Mutating a minibinder against an Rrf2 family transcriptional regulator from Paenibacillus

Target sequence: MEANKKEAPNAKWFGYALQSLAILAIHNGVCPSCEIAVKMESQATLLRRIMAQLSKYNLVVAKEGRDGGYLLAKPAAQITFADVYRALQLSEPLSQALLDSTSEGIFGKEMQCYFTKFAGDWQKRVLFELEQRTIADLTIGFELK

Starting minibinder: SALDSLKEMLKELEEEFEEFQRENKEFLEELAKEAKEKGTKEAEQKLKRAQIISTFMNVFYKAEIAFLSELIKFLN

Here is the predicted structure of the unmutated complex.
């Protein structure tokens, strides 16, 4: 069906989100959405979906009106790569698919619980690595001392 | 069929990773060429940012592929 690919955030969303947040951090103020899309060479529709997700998790703020656009909701140094991973819910489609597959009767409830916990532990390990970097790391050379 | 579904997911993920690697290589080569031609600090910083993002994108793909591969292995 048409919806199965467009509804699943993936690693490309993560890359685009990091780039857009870096652009906002460097812009240092409200950045028009068209300027972000041009700098990322990305489709405006995809950018809008990503920004909506980031806004839902309080990483960006959408400003309306003639001076509208986006800005960071908090300092770049306070936004970790892990925060972005969580905001995009990158593991949710995989976890849900595994859960759905295990419920088809091949696994009992005990095995379903085991794989759910296994997926969660794996996600925690990925998040630990991602917590070591912030959006500020992407703005090296633009920071004032 | 659950196993078949997981194998299909792995195949699709591996194909997505290959596409990403191809597109990302071209992107980084273009940025590297720009940085060399312009010689500006701004162009070099753009390249470094792209390289950092690329590194973590590879970590994601490899981690997801490894996880799915291990799950399929357990089911065999």
């Amino acid at each position: 069906m048409e919806a199965n690919k467009k509804e699943a955030p993936n690693a490309k969303w993560f890359g685009y989100a990091l780039q857009s947040l870096a652009i906002l951090a460097i812009h240092n103020g409200v950045c028009p959405s068209c300027e972000i899309a041009v700098k990322m060479e990305s489709q405006a529709t995809l950018l809008r979906r990503i920004m909506a997700q980031l806004s839902k998790y309080n990483l960006v703020v959408a400003k309306e009106g003639r001076d509208g656009g986006y800005l960071l909701a908090k300092p770049a140094a306070q936004i970790t790569f892990a925060d972005v991973y969580r905001a995009l819910q990158l593991s949710e489609p995989l976890s849900q698919a595994l859960l759905d597959s295990t419920s088809e009767g091949i696994f009992g409830k005990e095995m379903q619980c085991y794989f759910t916990k296994f997926a969660g532990d794996w996600q925690k390990r990925v998040l630990f690595e991602l917590e070591q970097r912030t959006i500020a790391d992407l703005t090296i050379g633009f920071e004032l001392k | 069929s659950a196993l078949d579904s997981l194998k299909e997911m792995l195949k699709e993920l591996e194909e997505e990773f290959e596409e990403f690697q191809r597109e990302n290589k071209e992107f980084l080569e273009e940025l590297a060429k720009e940085a060399k031609e312009k010689g500006t600090k701004e162009a070099e910083q753009k390249l470094k940012r792209a390289q950092i993002i690329s590194t973590f994108m590879n970590v994601f793909y490899k981690a997801e592929i490894a996880f799915l591969s291990e799950l399929i292995k357990f089911l065999n």

All structures and outcomes here were computed, so each verdict reflects a predicted interface rather than an experiment.

Trial 1. Y61→L and L68→R were made together in the binder's second helix, where Y61 rested on the target's A11 and L68 on its L94. The pair was predicted to bind worse, and the starting design remained the baseline. The complex could no longer be modelled with confidence. Shrinking an aromatic ring or putting a charge against a leucine could each be responsible.

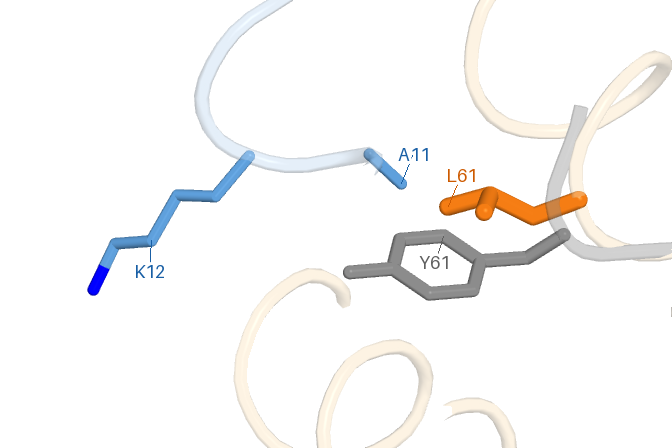
Y61→L near target A11 and K12, with the old side chain gray, the new one orange and target residues blue, as in all the close-ups. The close-ups each come from a single predicted structure, whose polar contacts are dashed; the text counts only contacts that most of the models share.

Trial 2. F60→Y added a hydroxyl to a second-helix ring lying against the target's A11, Y85 and L90. Predicted binding was unchanged, so the baseline kept F60. Tyrosine touched the same residues, suggesting that the hydroxyl was accommodated but had nothing useful to do.

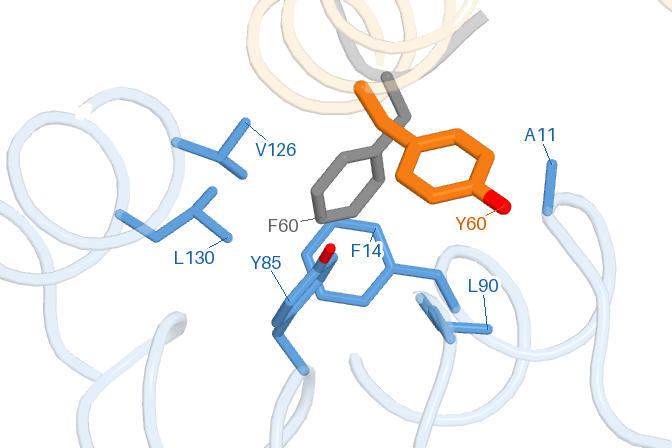
F60→Y with target A11, F14, Y85 and L90.

Trial 3. E16→A trimmed a first-helix glutamate that only grazed the target's N10, A11 and K12. The calculation disfavored it, and E16 stayed. No reliable binding arrangement emerged. Such light contacts hardly explain that, although an acid near the target's K12 may help orient the binder electrostatically.

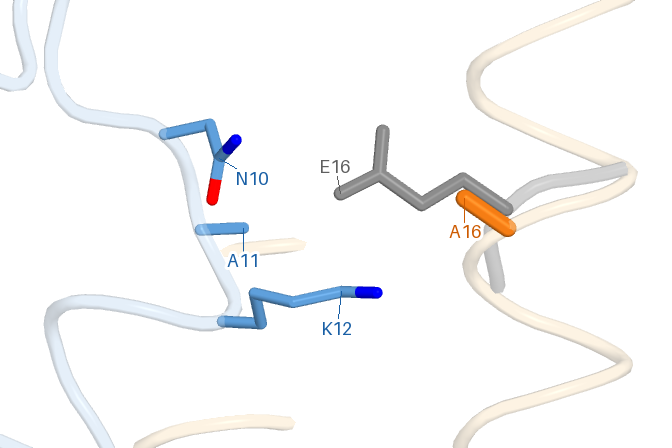
E16→A beside target N10, A11 and K12.

Trial 4. F56→Y changed a second-helix ring seated against the target's F81, L130 and R133. The modelled interface improved, making this the new baseline. Tyrosine kept those partners, while the binder's M57 lost touch with target F14. No new hydrogen bond accounted for the gain, but a polar tip plausibly suits a site bordered by arginine.

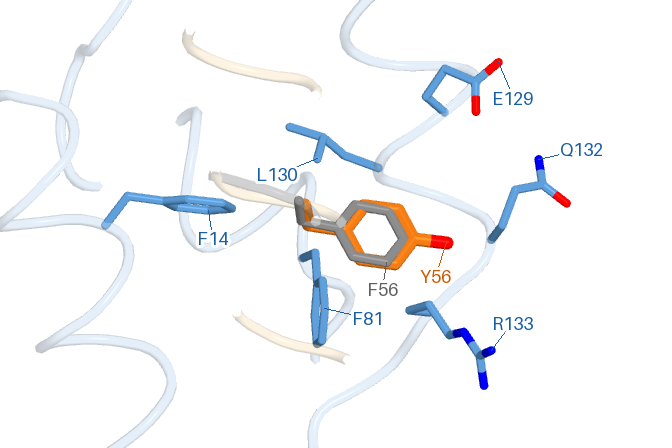
F56→Y among target F81, L130 and R133.

Trial 5. F74→M replaced a ring near the end of the second helix that touched the target's M111 and F115. This was predicted to boost binding and was carried forward. Methionine gave up M111 but lay against the target's Y114, F115 and F118. A flexible, sulfur-containing chain probably settles among these aromatics more easily than a rigid ring.

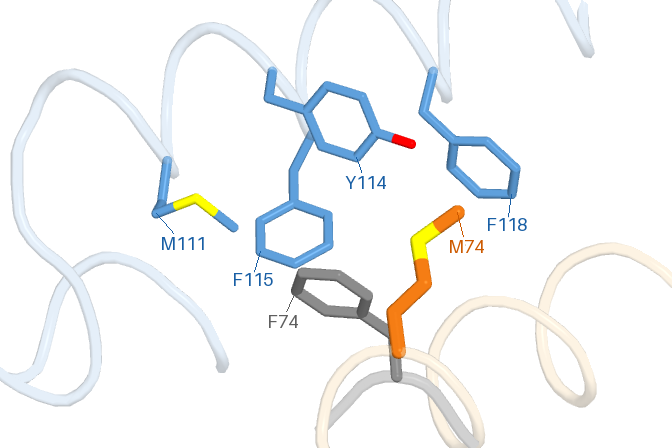
F74→M with target M111, Y114, F115 and F118.

Trial 6. E44→M and M57→F were combined in the second helix. E44 had no lasting partner, whereas M57 sat over the target's A11 and G15. Predicted binding was sharply reduced, and both were discarded. The binder's placement became uncertain. A rigid ring may fit poorly so close to the target's helix backbone, but the effect of E44→M cannot be separated out.

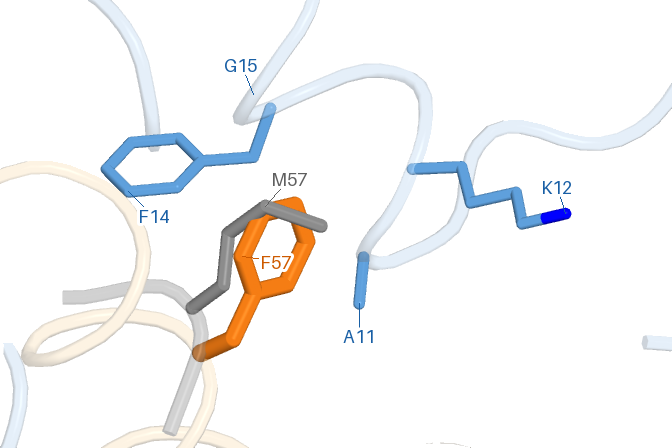
M57→F near target A11, K12, F14 and G15.

Trial 7. E12→D shortened a first-helix acid that formed a salt bridge with the target's K5. The calculation showed no real preference, and the baseline stood. Aspartate held no consistent contact, so that bridge, out near the target's N-terminus, apparently contributed little.

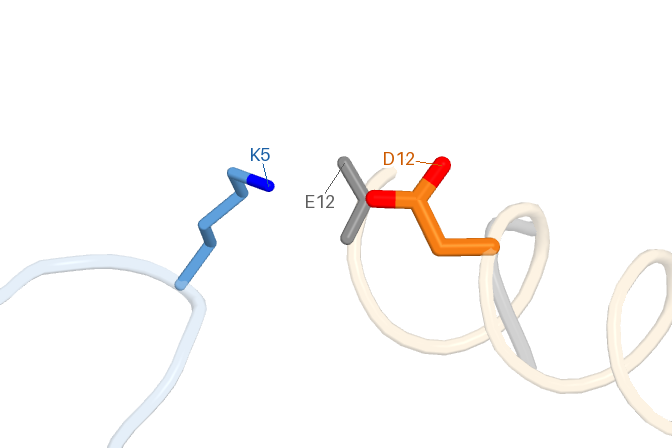
E12→D and target K5.

Trial 8. V59→T and M74→I came next, with V59 leaning on the target's E129 and M74 on its Y114, F115 and F118. The modelled interface deteriorated, and neither was kept. T59 lost E129 and I74 lost Y114. Elsewhere, binder Q45 gained a hydrogen bond to the target's I140 backbone, and binder F60 left target N10. Either lost nonpolar contact could matter, and branched isoleucine probably lacks methionine's reach.

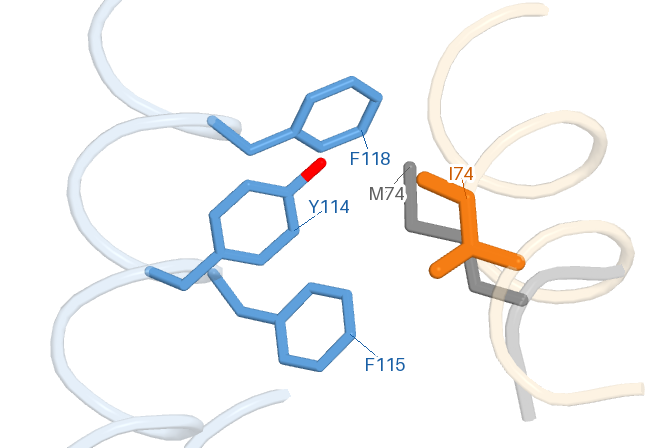
M74→I against target Y114, F115 and F118.

Trial 9. I53→V removed a single carbon from a residue in the middle of the second helix, nestled against the target's L18, Q19 and L138. The variant was predicted to bind worse, so I53 was retained. Valine touched the target's G15 and L18 but no longer Q19 or L138, which suggests it was too short to span the site.

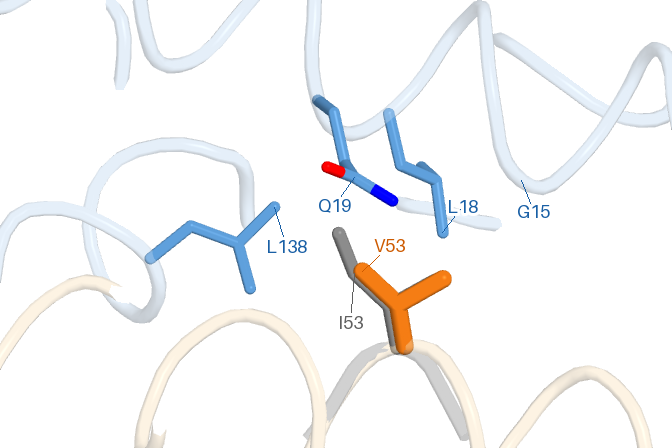
I53→V amid target G15, L18, Q19 and L138.

Trial 10. Q45→A and A63→S altered separate parts of the second helix. Q45 touched the target's G141, while A63 lay against its W122 and hydrogen-bonded to it through the backbone. The calculation favored the pair, which entered the baseline. A45 met both G141 and F142, and S63 added a side-chain hydrogen bond to W122. Binder E42 also reached target F142, while binder M9 left target P93. A closer fit to the target's C-terminal loop, the extra hydrogen bond, or both could explain the gain.

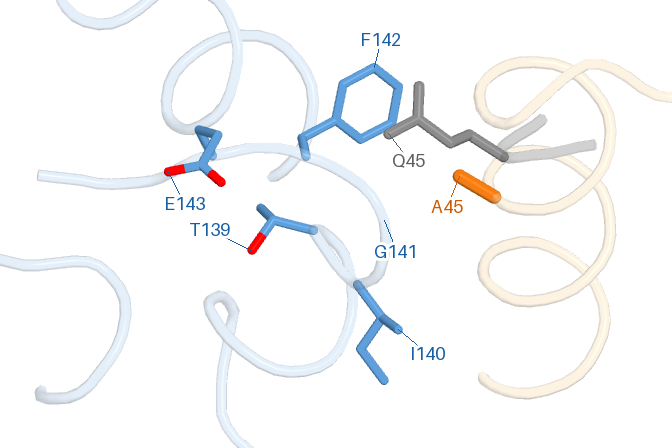
Q45→A beside target I140, G141 and F142.

Trial 11. S5→L enlarged a first-helix residue that had no regular contact with the target. Predicted binding was reduced, and the mutation was dropped. Leucine merely brushed the target's D100, a poor partner for a hydrocarbon. Binder L71 gained target F115 while binder F67 lost target L98, so the cost may have come from a shift in nearby packing.

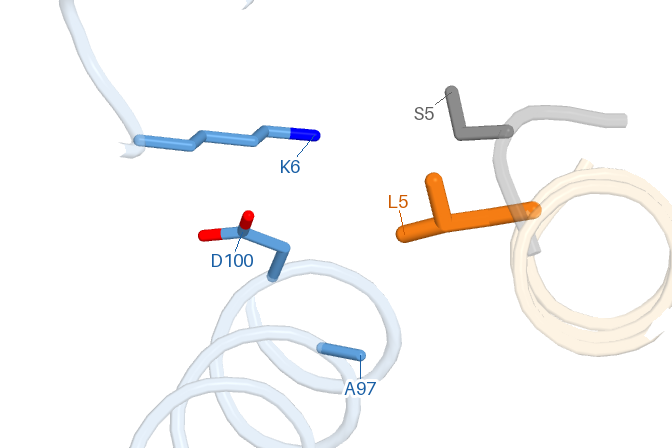
S5→L near target K6, A97 and D100.

Trial 12. M57→Q and F60→L changed neighbors one helical turn apart. M57 covered the target's A11, F14 and G15, and F60 touched its A11, Y85 and L90. Together they were predicted to bind better and became the baseline. Q57 hydrogen-bonded to the A11 backbone and stayed over G15, while L60 contacted A11, F14 and Y85. Binder I53 gained G15, although E42 lost target F142 and S63 lost its backbone bond to target W122. The two may complement each other, with glutamine supplying a polar bond and leucine taking over F14, but neither was tested alone.

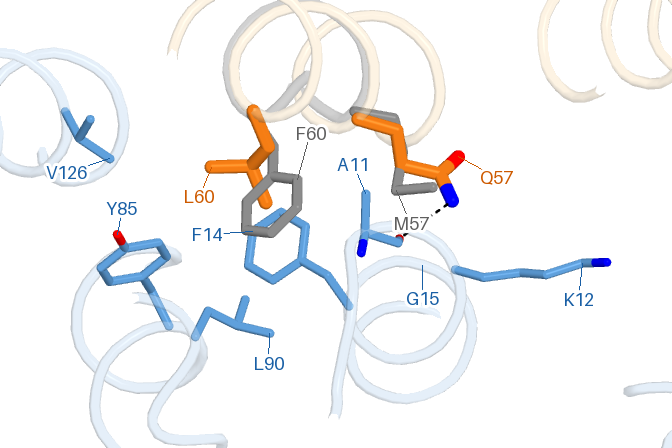
M57→Q and F60→L with target A11, F14, G15, Y85 and L90.

Trial 13. E64→V swapped out a second-helix glutamate that lay along the target's L94. It was predicted to diminish binding, leaving E64 in place. Valine still touched L94, and binder S63 regained its backbone bond, but F67 lost target L98 and M74 lost target Y114. Valine branches close to the backbone and suits helices poorly, so it may have disturbed the packing farther along.

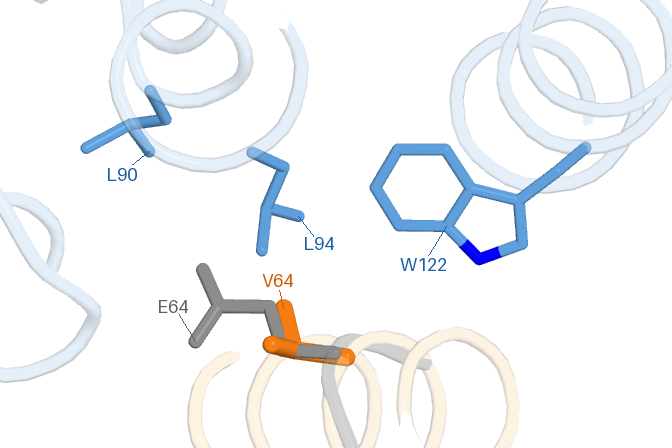
E64→V near target L90, L94 and W122.

Trial 14. K41→S shortened a second-helix lysine that only skimmed the target's G141. The modelled interface was about as good as before, and the baseline did not change. Serine found no partner, while binder E23 formed a salt bridge with target K12. Position 41 appeared to be peripheral.

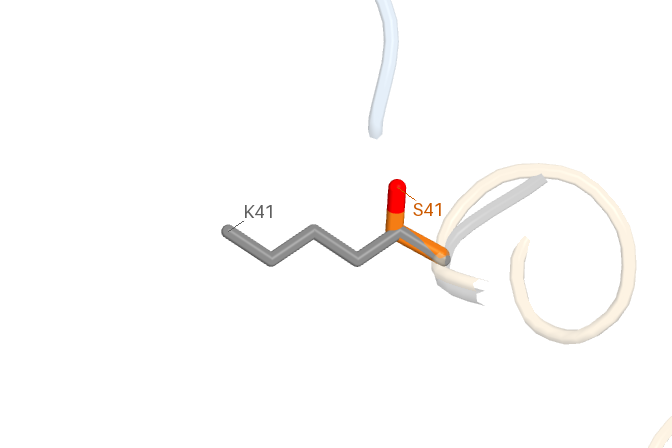
K41→S, with no target residue close enough to be drawn.

Trial 15. F67→W and L75→N were paired. F67 was surrounded by the target's L94, L98, F118, A119 and W122, and L75 rested on its F107 and F115. Predicted binding fell, and both were set aside. W67 lost L98 and N75 lost F115. The binder's first helix also lost contact with target A97 and S101, despite gains elsewhere by binder E23, E42 and Q57. An oversized ring could have pried that helix away, or asparagine could have been too polar for its aromatic surroundings.

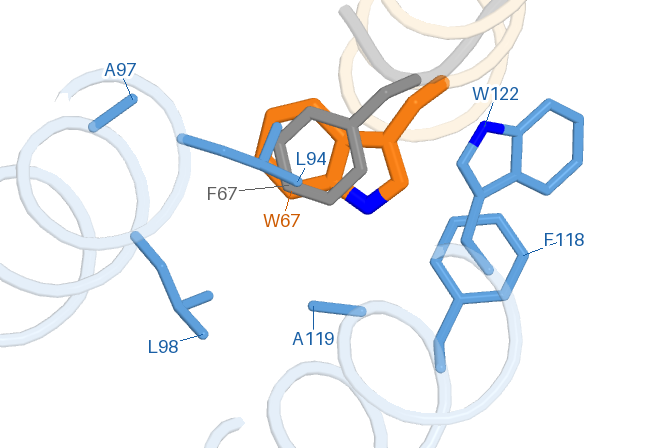
F67→W among target L94, L98, F118, A119 and W122.

Trial 16. A45→V came with F67→R. A45 adjoined the target's G141 and F142, and F67 occupied the same hydrophobic pocket as before. The calculation strongly disfavored the combination, so the baseline held. V45 kept only F142, and R67 only L94 and W122. Binder L6 and E64 lost their target contacts too, though Q57 and A66 gained some. Putting a charge in a nonpolar pocket is the likelier cause, but it was not isolated.

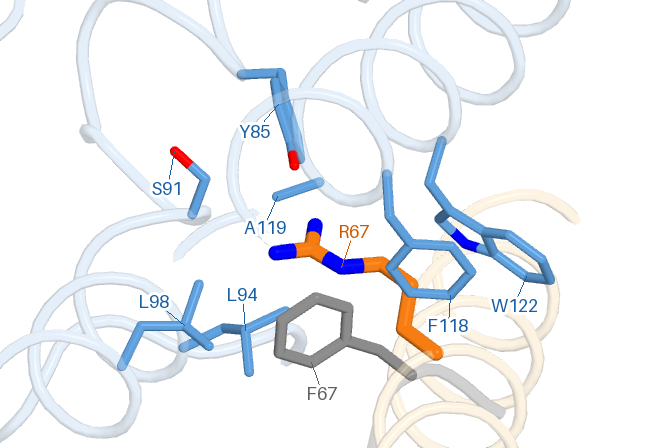
F67→R with target L94, L98, F118, A119 and W122.

Trial 17. R49→E reversed the charge of a second-helix residue stretched along the target's L138 and F142, and M74→T shortened the side chain against its Y114, F115 and F118. The modelled interface deteriorated badly, and neither mutation was adopted. No trustworthy complex was obtained. Both replaced a long side chain with a shorter one less suited to covering nonpolar surface, so either could be to blame.

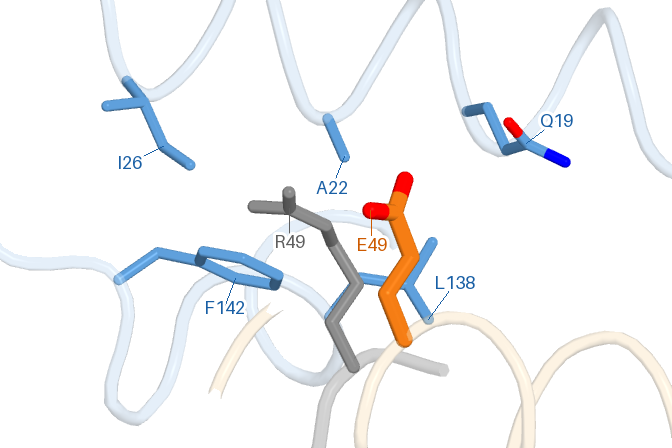
R49→E near target I26, L138 and F142.

Trial 18. A45→T was tried alone at the alanine beside the target's G141 and F142. Predicted binding was essentially unchanged, and A45 stayed. Threonine kept only F142, and binder E23 bridged to target K12. Tolerance of a valine-shaped residue here adds to the suspicion that F67→R drove the loss in trial 16.

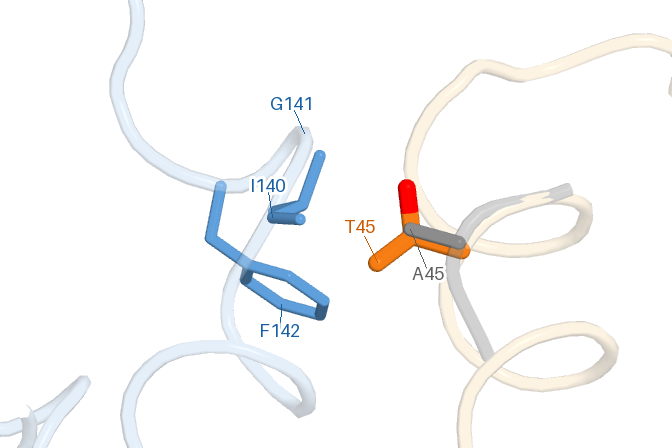
A45→T beside target I140, G141 and F142.

Trial 19. E23→L and A45→S changed a first-helix acid in glancing contact with the target's K12 and the alanine next to its G141 and F142. The calculation rated the pair level with the baseline, which was retained. L23 had no stable partner, while S45 touched F142 and hydrogen-bonded to the target's I140 backbone. Binder M9 regained target P93, and S63 its backbone bond to target W122. Hydrogen bonds have to displace water, which may be why these brought no net gain.

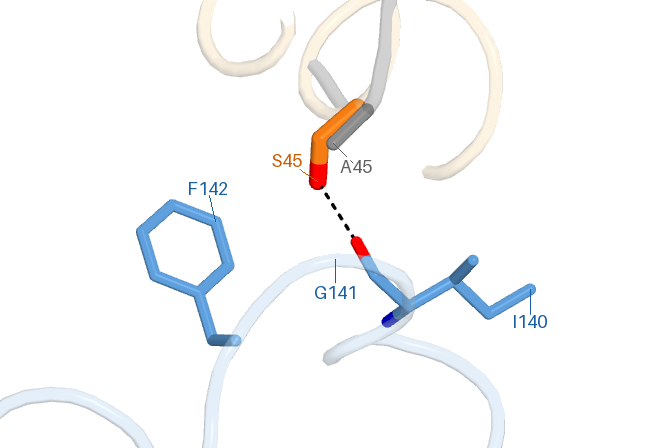
A45→S with target I140, G141 and F142.

The best design was the baseline set in trial 12, carrying Q45→A, F56→Y, M57→Q, F60→L, A63→S and F74→M. It was predicted to bind far better than the starting design, with a confidently modelled interface.

Final minibinder: SALDSLKEMLKELEEEFEEFQRENKEFLEELAKEAKEKGTKEAEAKLKRAQIISTYQNVLYKSEIAFLSELIKMLN

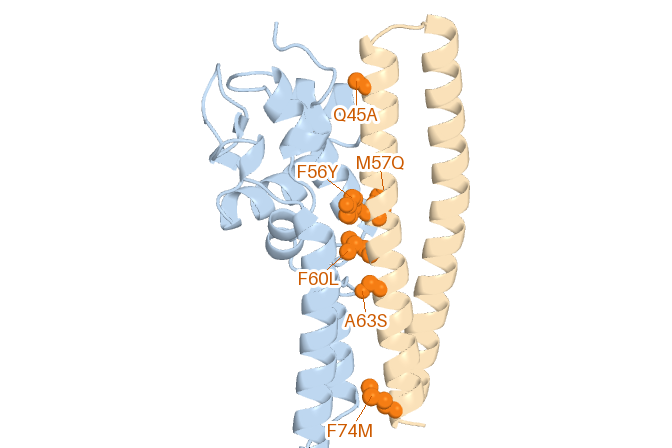
The final complex, with the target pale blue, the binder pale orange and side chains that differ from the start as orange spheres.

For this target, the predictions favor a long, mostly hydrophobic face on the binder's second helix. They favor I53 spanning target L18 and L138, Y56 against target F81, L130 and R133, F67 in the pocket lined by target L94, L98, F118 and W122, and flexible M74 among target Y114, F115 and F118. Binder R49, V59, Y61, L68 and L75 also seem worth keeping, though they were changed only in pairs.

Two further pairs were favored as units: Q57, bonding to the target's A11 backbone, with L60, and small A45 with S63, bonding to target W122. The calculation preferred glutamate at binder positions 16 and 64, while 12, 23 and 41 tolerated the changes tried, and 45 also accepted serine or threonine.

The predictions argue against valine at binder position 53 or 64 and leucine at 5. With less certainty, since these came in pairs, they discourage a ring at 57, an acid at 49, tryptophan at 67, arginine at 67 or 68, and branched residues at 74.